Student: The target is a bacterial flavodoxin-like domain-containing protein: MSNQSIKIIYASTSGNVEVVCDTVAEFLKEKGIESELFRSEQTSIDLIRENSLFLFATSTWENGTLNPFYMKLYKEMNELDLTGKRAGFIGLGDIRYEPVLFCAGLDVLKKRFTEKGGEEIHVNLKLNGDPYEFLDTVVKIWVDNFIKVLNKENDSKK

The starting minibinder is: MIKSERFEKGDKVGEVLVYRIVKDGKEVDTYELLFRLSENGPYASVENVPEELLDDFIDSFFNQ

Folding the sequences together gives this model.
């Protein structure tokens, strides 16, 4: 992996997505990996166009829809060729509403990213309900393995 | 679901459910893991897990 910073773009309604993303950034920093956090609704599509490595994170909106805070970027992606761009994906949801719609908003975003040529490079992390109990367990291991994926990809490109 | 493992450590009880993924009508070499500490409480899941990472996630969840 080069010195490229990971761009973490997130949509958070209740603050839980932000907590998870802050925690991911902290774990990356502990391993010497730079990252920057961006709110999706305040992010220019140029951030995506000009960079190659991302984490996309969002909560699911009512009825399994994409969080409205991501809608602008989602629509703009439709006009891009995302070949060469790589990303991991993090979703938060609450299955009490409808289990088949769990994290469906993340899936909508991921589908467009990959349909436009982007590469899903890591396992998807999905959290149901309060994420606190999983920050130092599942989230930490997820980040550790993401770093392994990044290191492995760099070796393969040599 | 192809596997379910329950772990107890002191007073904590956890469970990992492992599912094999089917895409386009055929099984692929990836899995879904679901982690929970109570049957009806919050949980985490990890999708598209390749077989070689299964033990990393399972062992780390219960061995910390």

How does it sit?

Tutor: Below, residues numbered up to 64 are the binder's, and higher numbers are the target's. The binder's fourth strand pairs with a target strand: Tyr43, Ser45 and Glu47 make backbone hydrogen bonds to Asn128, Lys126 and Asn124. Tyr43 also rests against Ile95 and Phe102, while the binder's helix lays Phe57 and Phe61 on a helical target surface. All structures and binding effects here are computed estimates, which only experiments could confirm.

Student: What does K12R do?

Tutor: It is predicted to improve binding, and becomes the parent. Lys12, on the second strand, has no steady contact, whereas arginine grazes the target's Glu133 and Thr137. Its longer reach may help, and Asp56 also settles against Ile141.

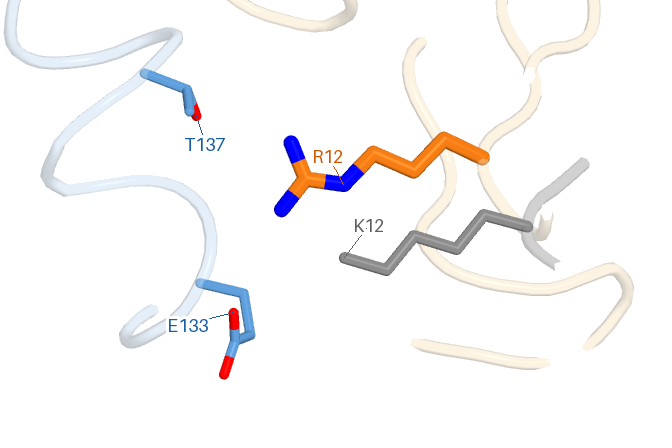
K12R near Glu133 and Thr137, with the old binder laid onto the new pose; old side chains are gray, new ones orange and target residues blue. Here and below, any dashes link polar atoms that lie close in one sampled model; the description keeps to bonds found in a majority of the models.

Student: And Y43L+E47L+F57N?

Tutor: A large predicted loss, with no reliable pose. The design gives up Tyr43's ring, Glu47's salt bridge to Lys126, and Phe57's hydrophobic contact with Val123, Val138, Ile141 and Trp142. Any of these could matter.

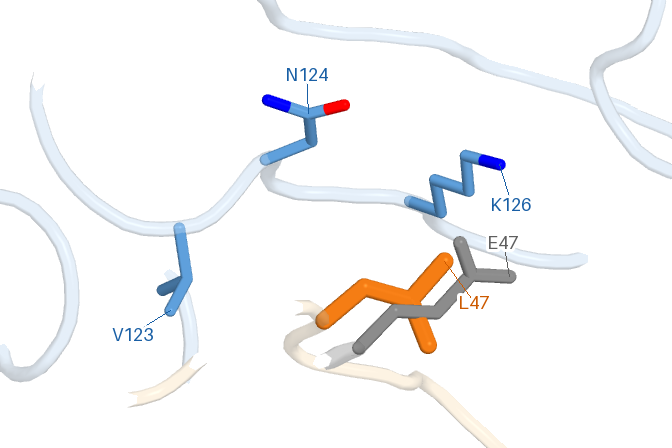
E47L with target Val123, Asn124 and Lys126.

Student: What about L37M+E47S+N48P?

Tutor: It scores level with the parent, which stays. Ser47 keeps the backbone bond but loses the salt bridge, and Met37 only brushes Glu133. In the loop, Pro48 sits more snugly on Val123 than asparagine does, perhaps compensating.

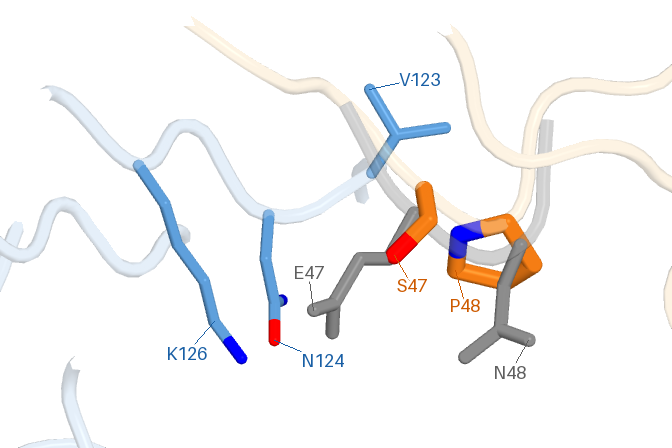
E47S and N48P with target Val123, Asn124 and Lys126.

Student: How does L34F fare?

Tutor: It underperforms in silico. Neither side chain at this third-strand position steadily touches the target, so the contacts don't explain the loss.

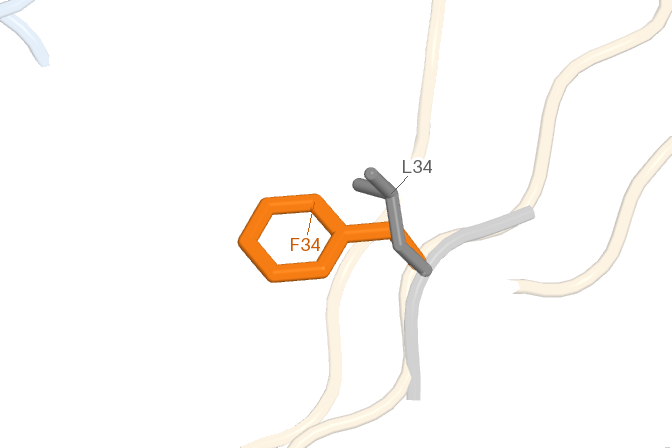
L34F, with no target residue close enough to draw.

Student: Y43F+N48V+L53H?

Tutor: Predicted binding is far weaker, and the pose is uncertain. Position 43 loses only a hydroxyl, valine replaces an asparagine that skims Val123, and polar histidine replaces the helix leucine lying against Asn145. Their effects can't be separated.

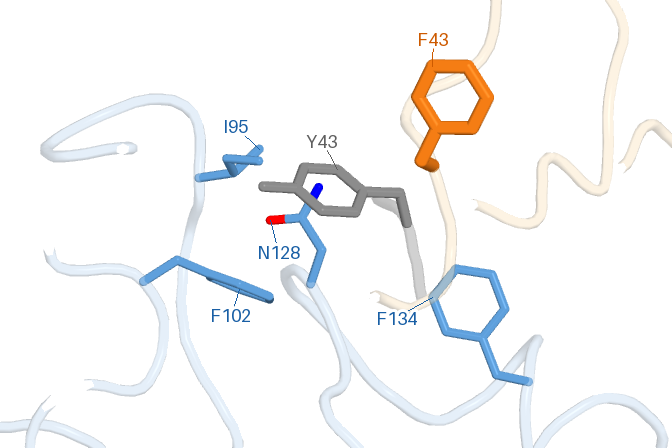
Y43F with target Ile95, Phe102, Asn128 and Phe134.

Student: What happens with P42Y alone?

Tutor: It scores far below the parent, without a dependable pose. Pro42 lightly touches Asn128, Asp130 and Phe134 just before the pairing strand. Tyrosine may be too bulky there, or the loop may need proline's rigidity.

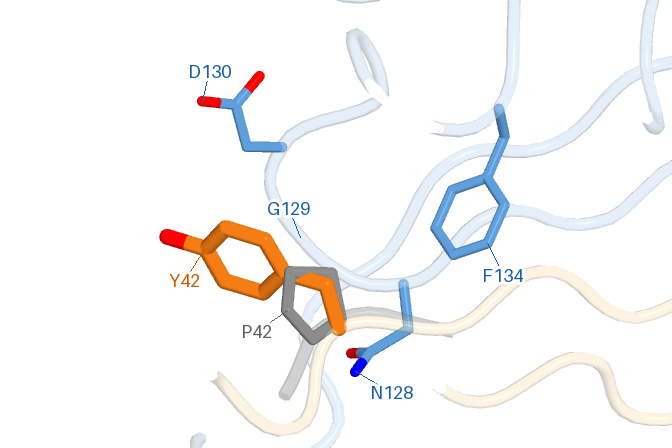
P42Y with target Asn128, Gly129, Asp130 and Phe134.

Student: And E47D+D56A+Q64N?

Tutor: A predicted loss. Asp47 retains the salt bridge but no longer lies against Lys126, and Ala56 cannot keep aspartate's salt bridge to Lys148. Terminal Asn64 gains a hydrogen bond to the backbone of Asp136, apparently not enough.

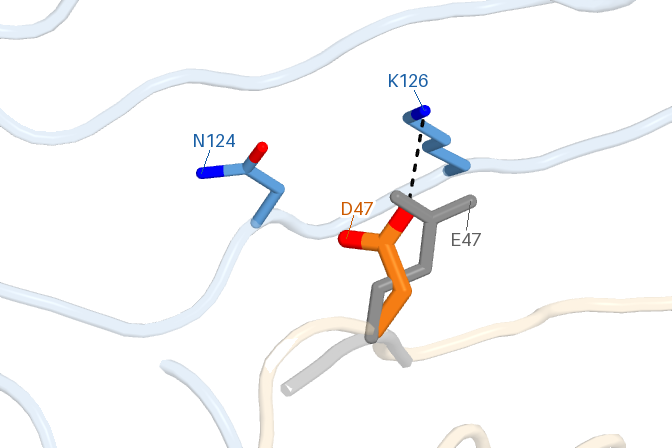
E47D with target Asn124 and Lys126.

Student: What about G41L+P42L+E47Q?

Tutor: It is predicted to impair binding. Leu41 loses glycine's light touch on Asn128, Leu42 makes only glancing contacts, and Tyr43 stops nestling against Asn128, suggesting a disturbed loop. Gln47 also trades the salt bridge for a neutral hydrogen bond.

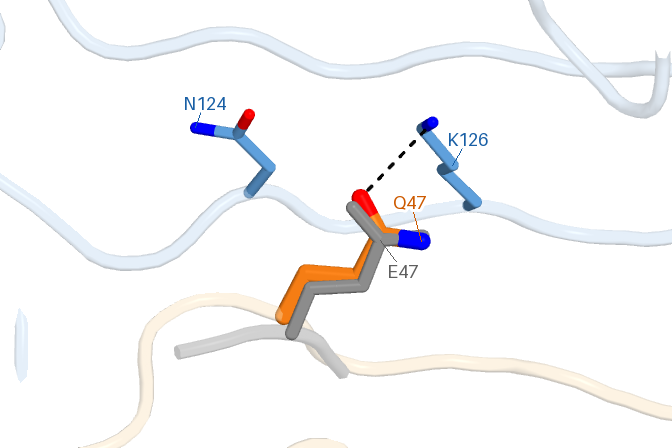
E47Q with target Asn124 and Lys126.

Student: L37M+E47Q+L53K?

Tutor: It underperforms badly in silico, and cannot be placed with confidence. Met37 and Gln47 have each appeared in designs that keep a pose, so suspicion falls on putting a charge where Leu53 meets Asn145, though that mutation isn't isolated.

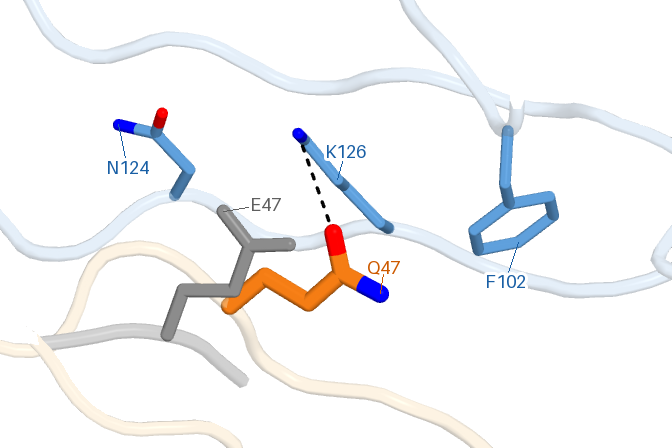
E47Q with target Phe102, Asn124 and Lys126.

Student: How does E47S do by itself?

Tutor: It scores below the parent. The backbone bond to Asn124 survives, but short, neutral serine loses both the salt bridge and the packing with Lys126. This suggests that L37M and N48P together offset that cost earlier.

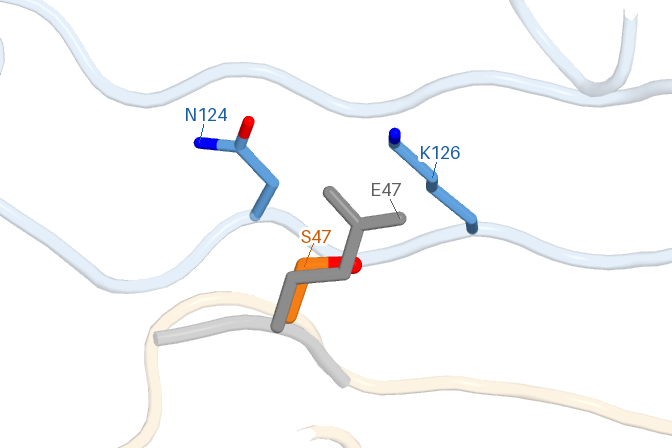
E47S with target Asn124 and Lys126.

Student: And D56S+S60E+Q64D?

Tutor: Predicted binding is weaker. Ser56 exchanges the Lys148 salt bridge for a hydrogen bond to Asn145, and Asp64 merely grazes Thr137. Glu60 still rests on Ile141 but brings negative charge near the target's Asp144, a plausible repulsion.

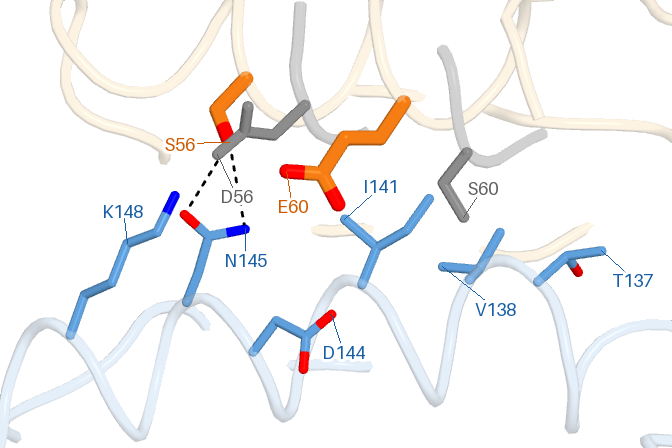
D56S and S60E with target Ile141, Asp144, Asn145 and Lys148.

Student: P42L+L53E+D56S?

Tutor: A large predicted loss, with no trustworthy pose. The loop proline and the Lys148 salt bridge both go, and Leu53 again becomes charged. Losses with either charge hint that position 53 prefers a hydrophobic side chain.

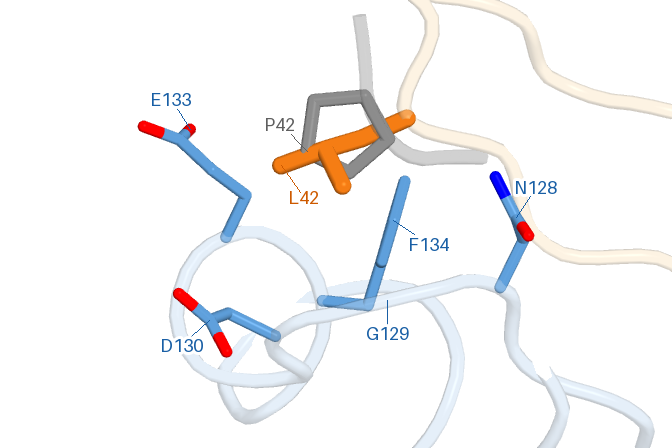
P42L with target Asn128, Asp130, Glu133 and Phe134.

Student: What about Y43F+N48P+D56N?

Tutor: It outperforms the parent in silico and replaces it. Phe43 keeps tyrosine's contacts, so the hydroxyl seems dispensable. Pro48 skims Glu120 and Val123, and Asn56 hydrogen-bonds to Asn145 instead of pairing with Lys148. Val46 also gains contact with Leu125, while Leu53 leaves Asn145. No single mutation can take the credit.

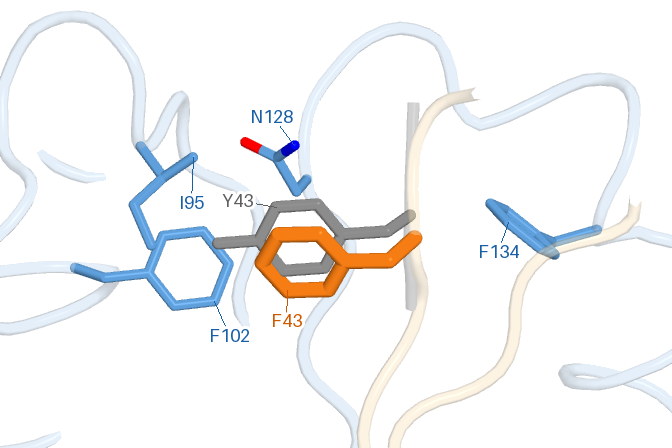
Y43F with target Ile95, Phe102, Asn128 and Phe134.

Student: From there, F43P+P48D+F57Y?

Tutor: It scores far below the new parent, and its placement is unclear. Pro43 lacks both the aromatic ring and the backbone NH useful for strand pairing. Asp48 adds charge near Glu120, and Tyr57 adds a hydroxyl where phenylalanine meets Ile141 and Asn145. Each could contribute.

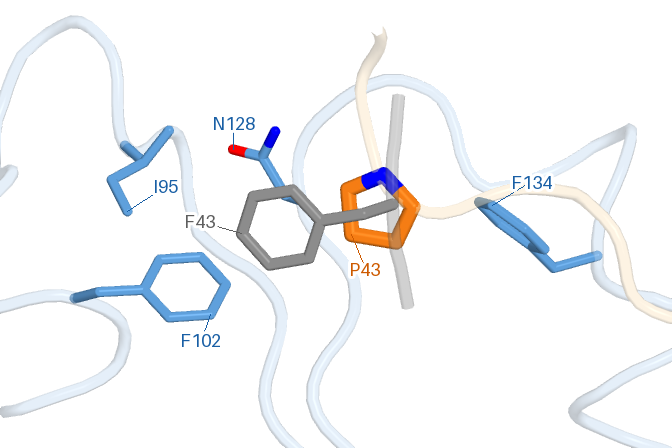
F43P with target Ile95, Phe102, Asn128 and Phe134, the variant laid onto the earlier design's pose.

Student: L37V+E47T+Q64N?

Tutor: It is predicted to impair binding. Val37 adds contact with Phe134 and Asn64 bonds to the Asp136 backbone, but Thr47 loses the salt bridge. Phe43 also loses its backbone bond to Asn128, so poorer strand pairing may outweigh the additions.

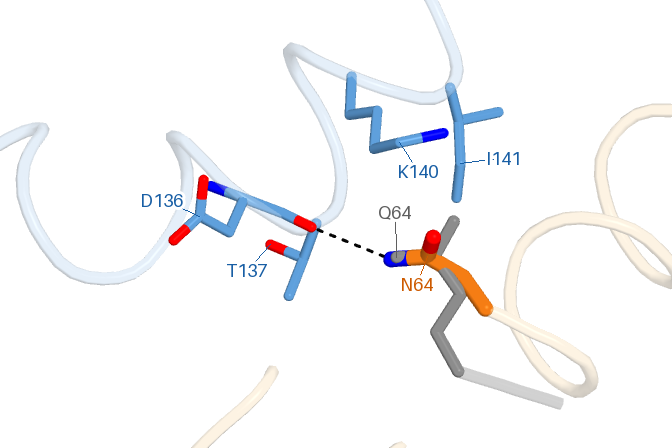
Q64N with target Asp136, Thr137, Lys140 and Ile141.

Student: And P42V+E47F+N56A?

Tutor: Predicted binding is much weaker, with no convincing pose. The design removes the proline resting on Glu133 and Phe134, the charge facing Lys126, and the amide bonded to Asn145, possibly weakening several areas at once.

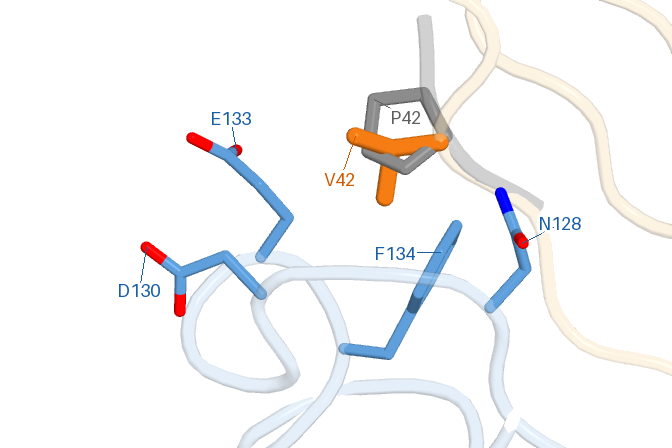
P42V with target Asn128, Asp130, Glu133 and Phe134.

Student: What does R12T+S45Y+Q64N give?

Tutor: A predicted loss. Tyr45 keeps serine's backbone bond and adds packing on Phe102 and Lys126. However, Thr12 loses arginine's light touch on Thr137, Asn64 loses glutamine's contact with Ile141, and Val46 leaves Leu125. The added ring evidently doesn't make up for the rest.

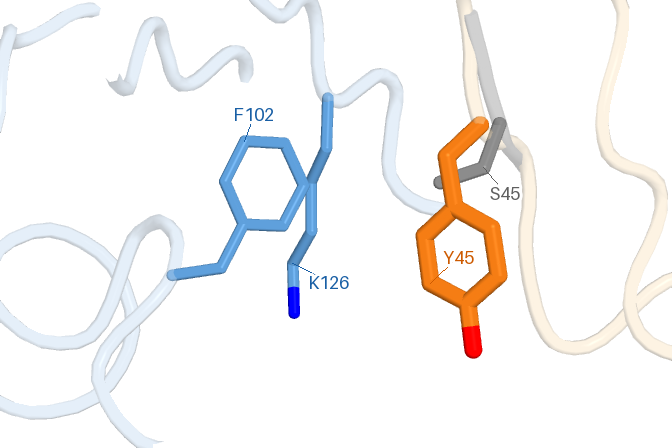
S45Y with target Phe102 and Lys126.

Student: E8Q+I21E+L37M?

Tutor: It scores above the parent and takes its place. Flexible Met37 keeps leucine's contacts with Glu133 and Thr137 and reaches Phe134 too. That may explain the gain, although methionine fits less closely in an earlier design. Positions 8 and 21 have no steady target contact before or after, but could act indirectly.

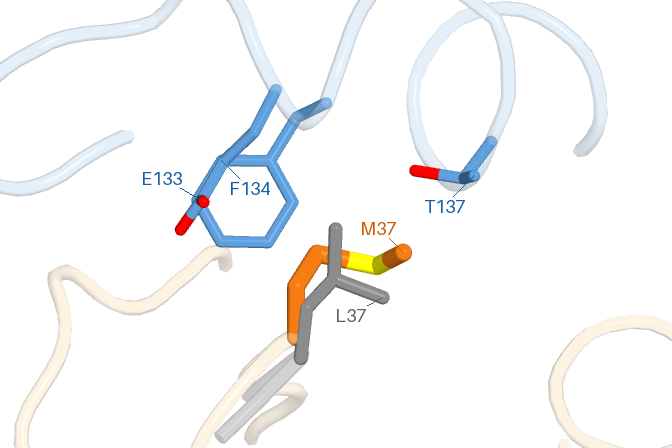
L37M with target Glu133, Phe134 and Thr137.

Student: And F61I?

Tutor: It is predicted to impair binding severely. Phe61 lies against Val138, whereas isoleucine meets Ile141 instead, and Phe35 loses its own contact with Val138. The broad ring probably holds this hydrophobic cluster together in a way the smaller, branched side chain cannot.

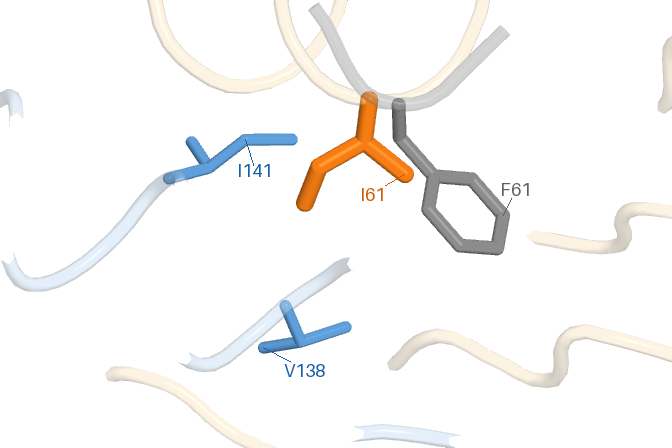
F61I with target Val138 and Ile141.

Student: Which design is best overall, and what does this target want?

Tutor: The best carries E8Q+K12R+I21E+L37M+Y43F+N48P+D56N. It scores far above the start in silico, with a confidently predicted interface: MIKSERFQKGDRVGEVLVYREVKDGKEVDTYELLFRMSENGPFASVEPVPEELLDNFIDSFFNQ

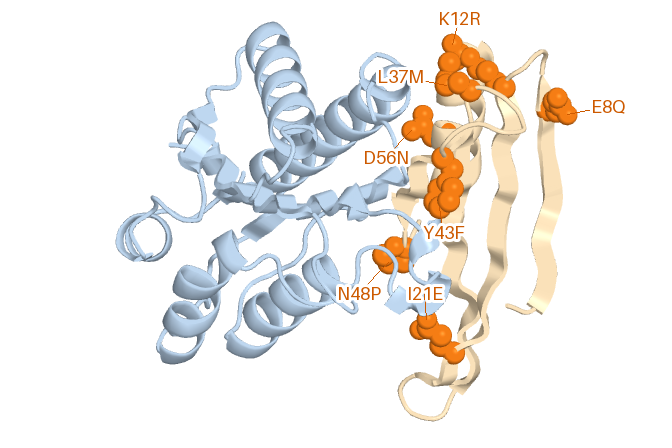
The final complex, with the target pale blue, the binder pale orange and side chains that differ from the start as orange spheres.

Tutor: The predictions favor a binder strand that pairs through positions 43, 45 and 47 with the target's Asn128, Lys126 and Asn124. Along it they favor an aromatic ring at 43 against Ile95 and Phe102, small hydrophobic Ala44 and Val46, and glutamate at 47 opposite Lys126. Proline suits both flanking loops, at 42 and, less certainly, 48.

Against the target's helical surface, they favor hydrophobic Phe35, Met37, Phe57 and especially Phe61, covering Phe134, Val138 and Ile141. At the margins, arginine suits position 12, and a neutral amide at 56 can bond to Asn145.

The clearest things to avoid are tyrosine at 42, serine at 47, isoleucine at 61 and phenylalanine at 34, each a predicted loss by itself. Combined mutations also caution against polar or charged residues at 53, and against negative charge at 60, beside the target's Asp144.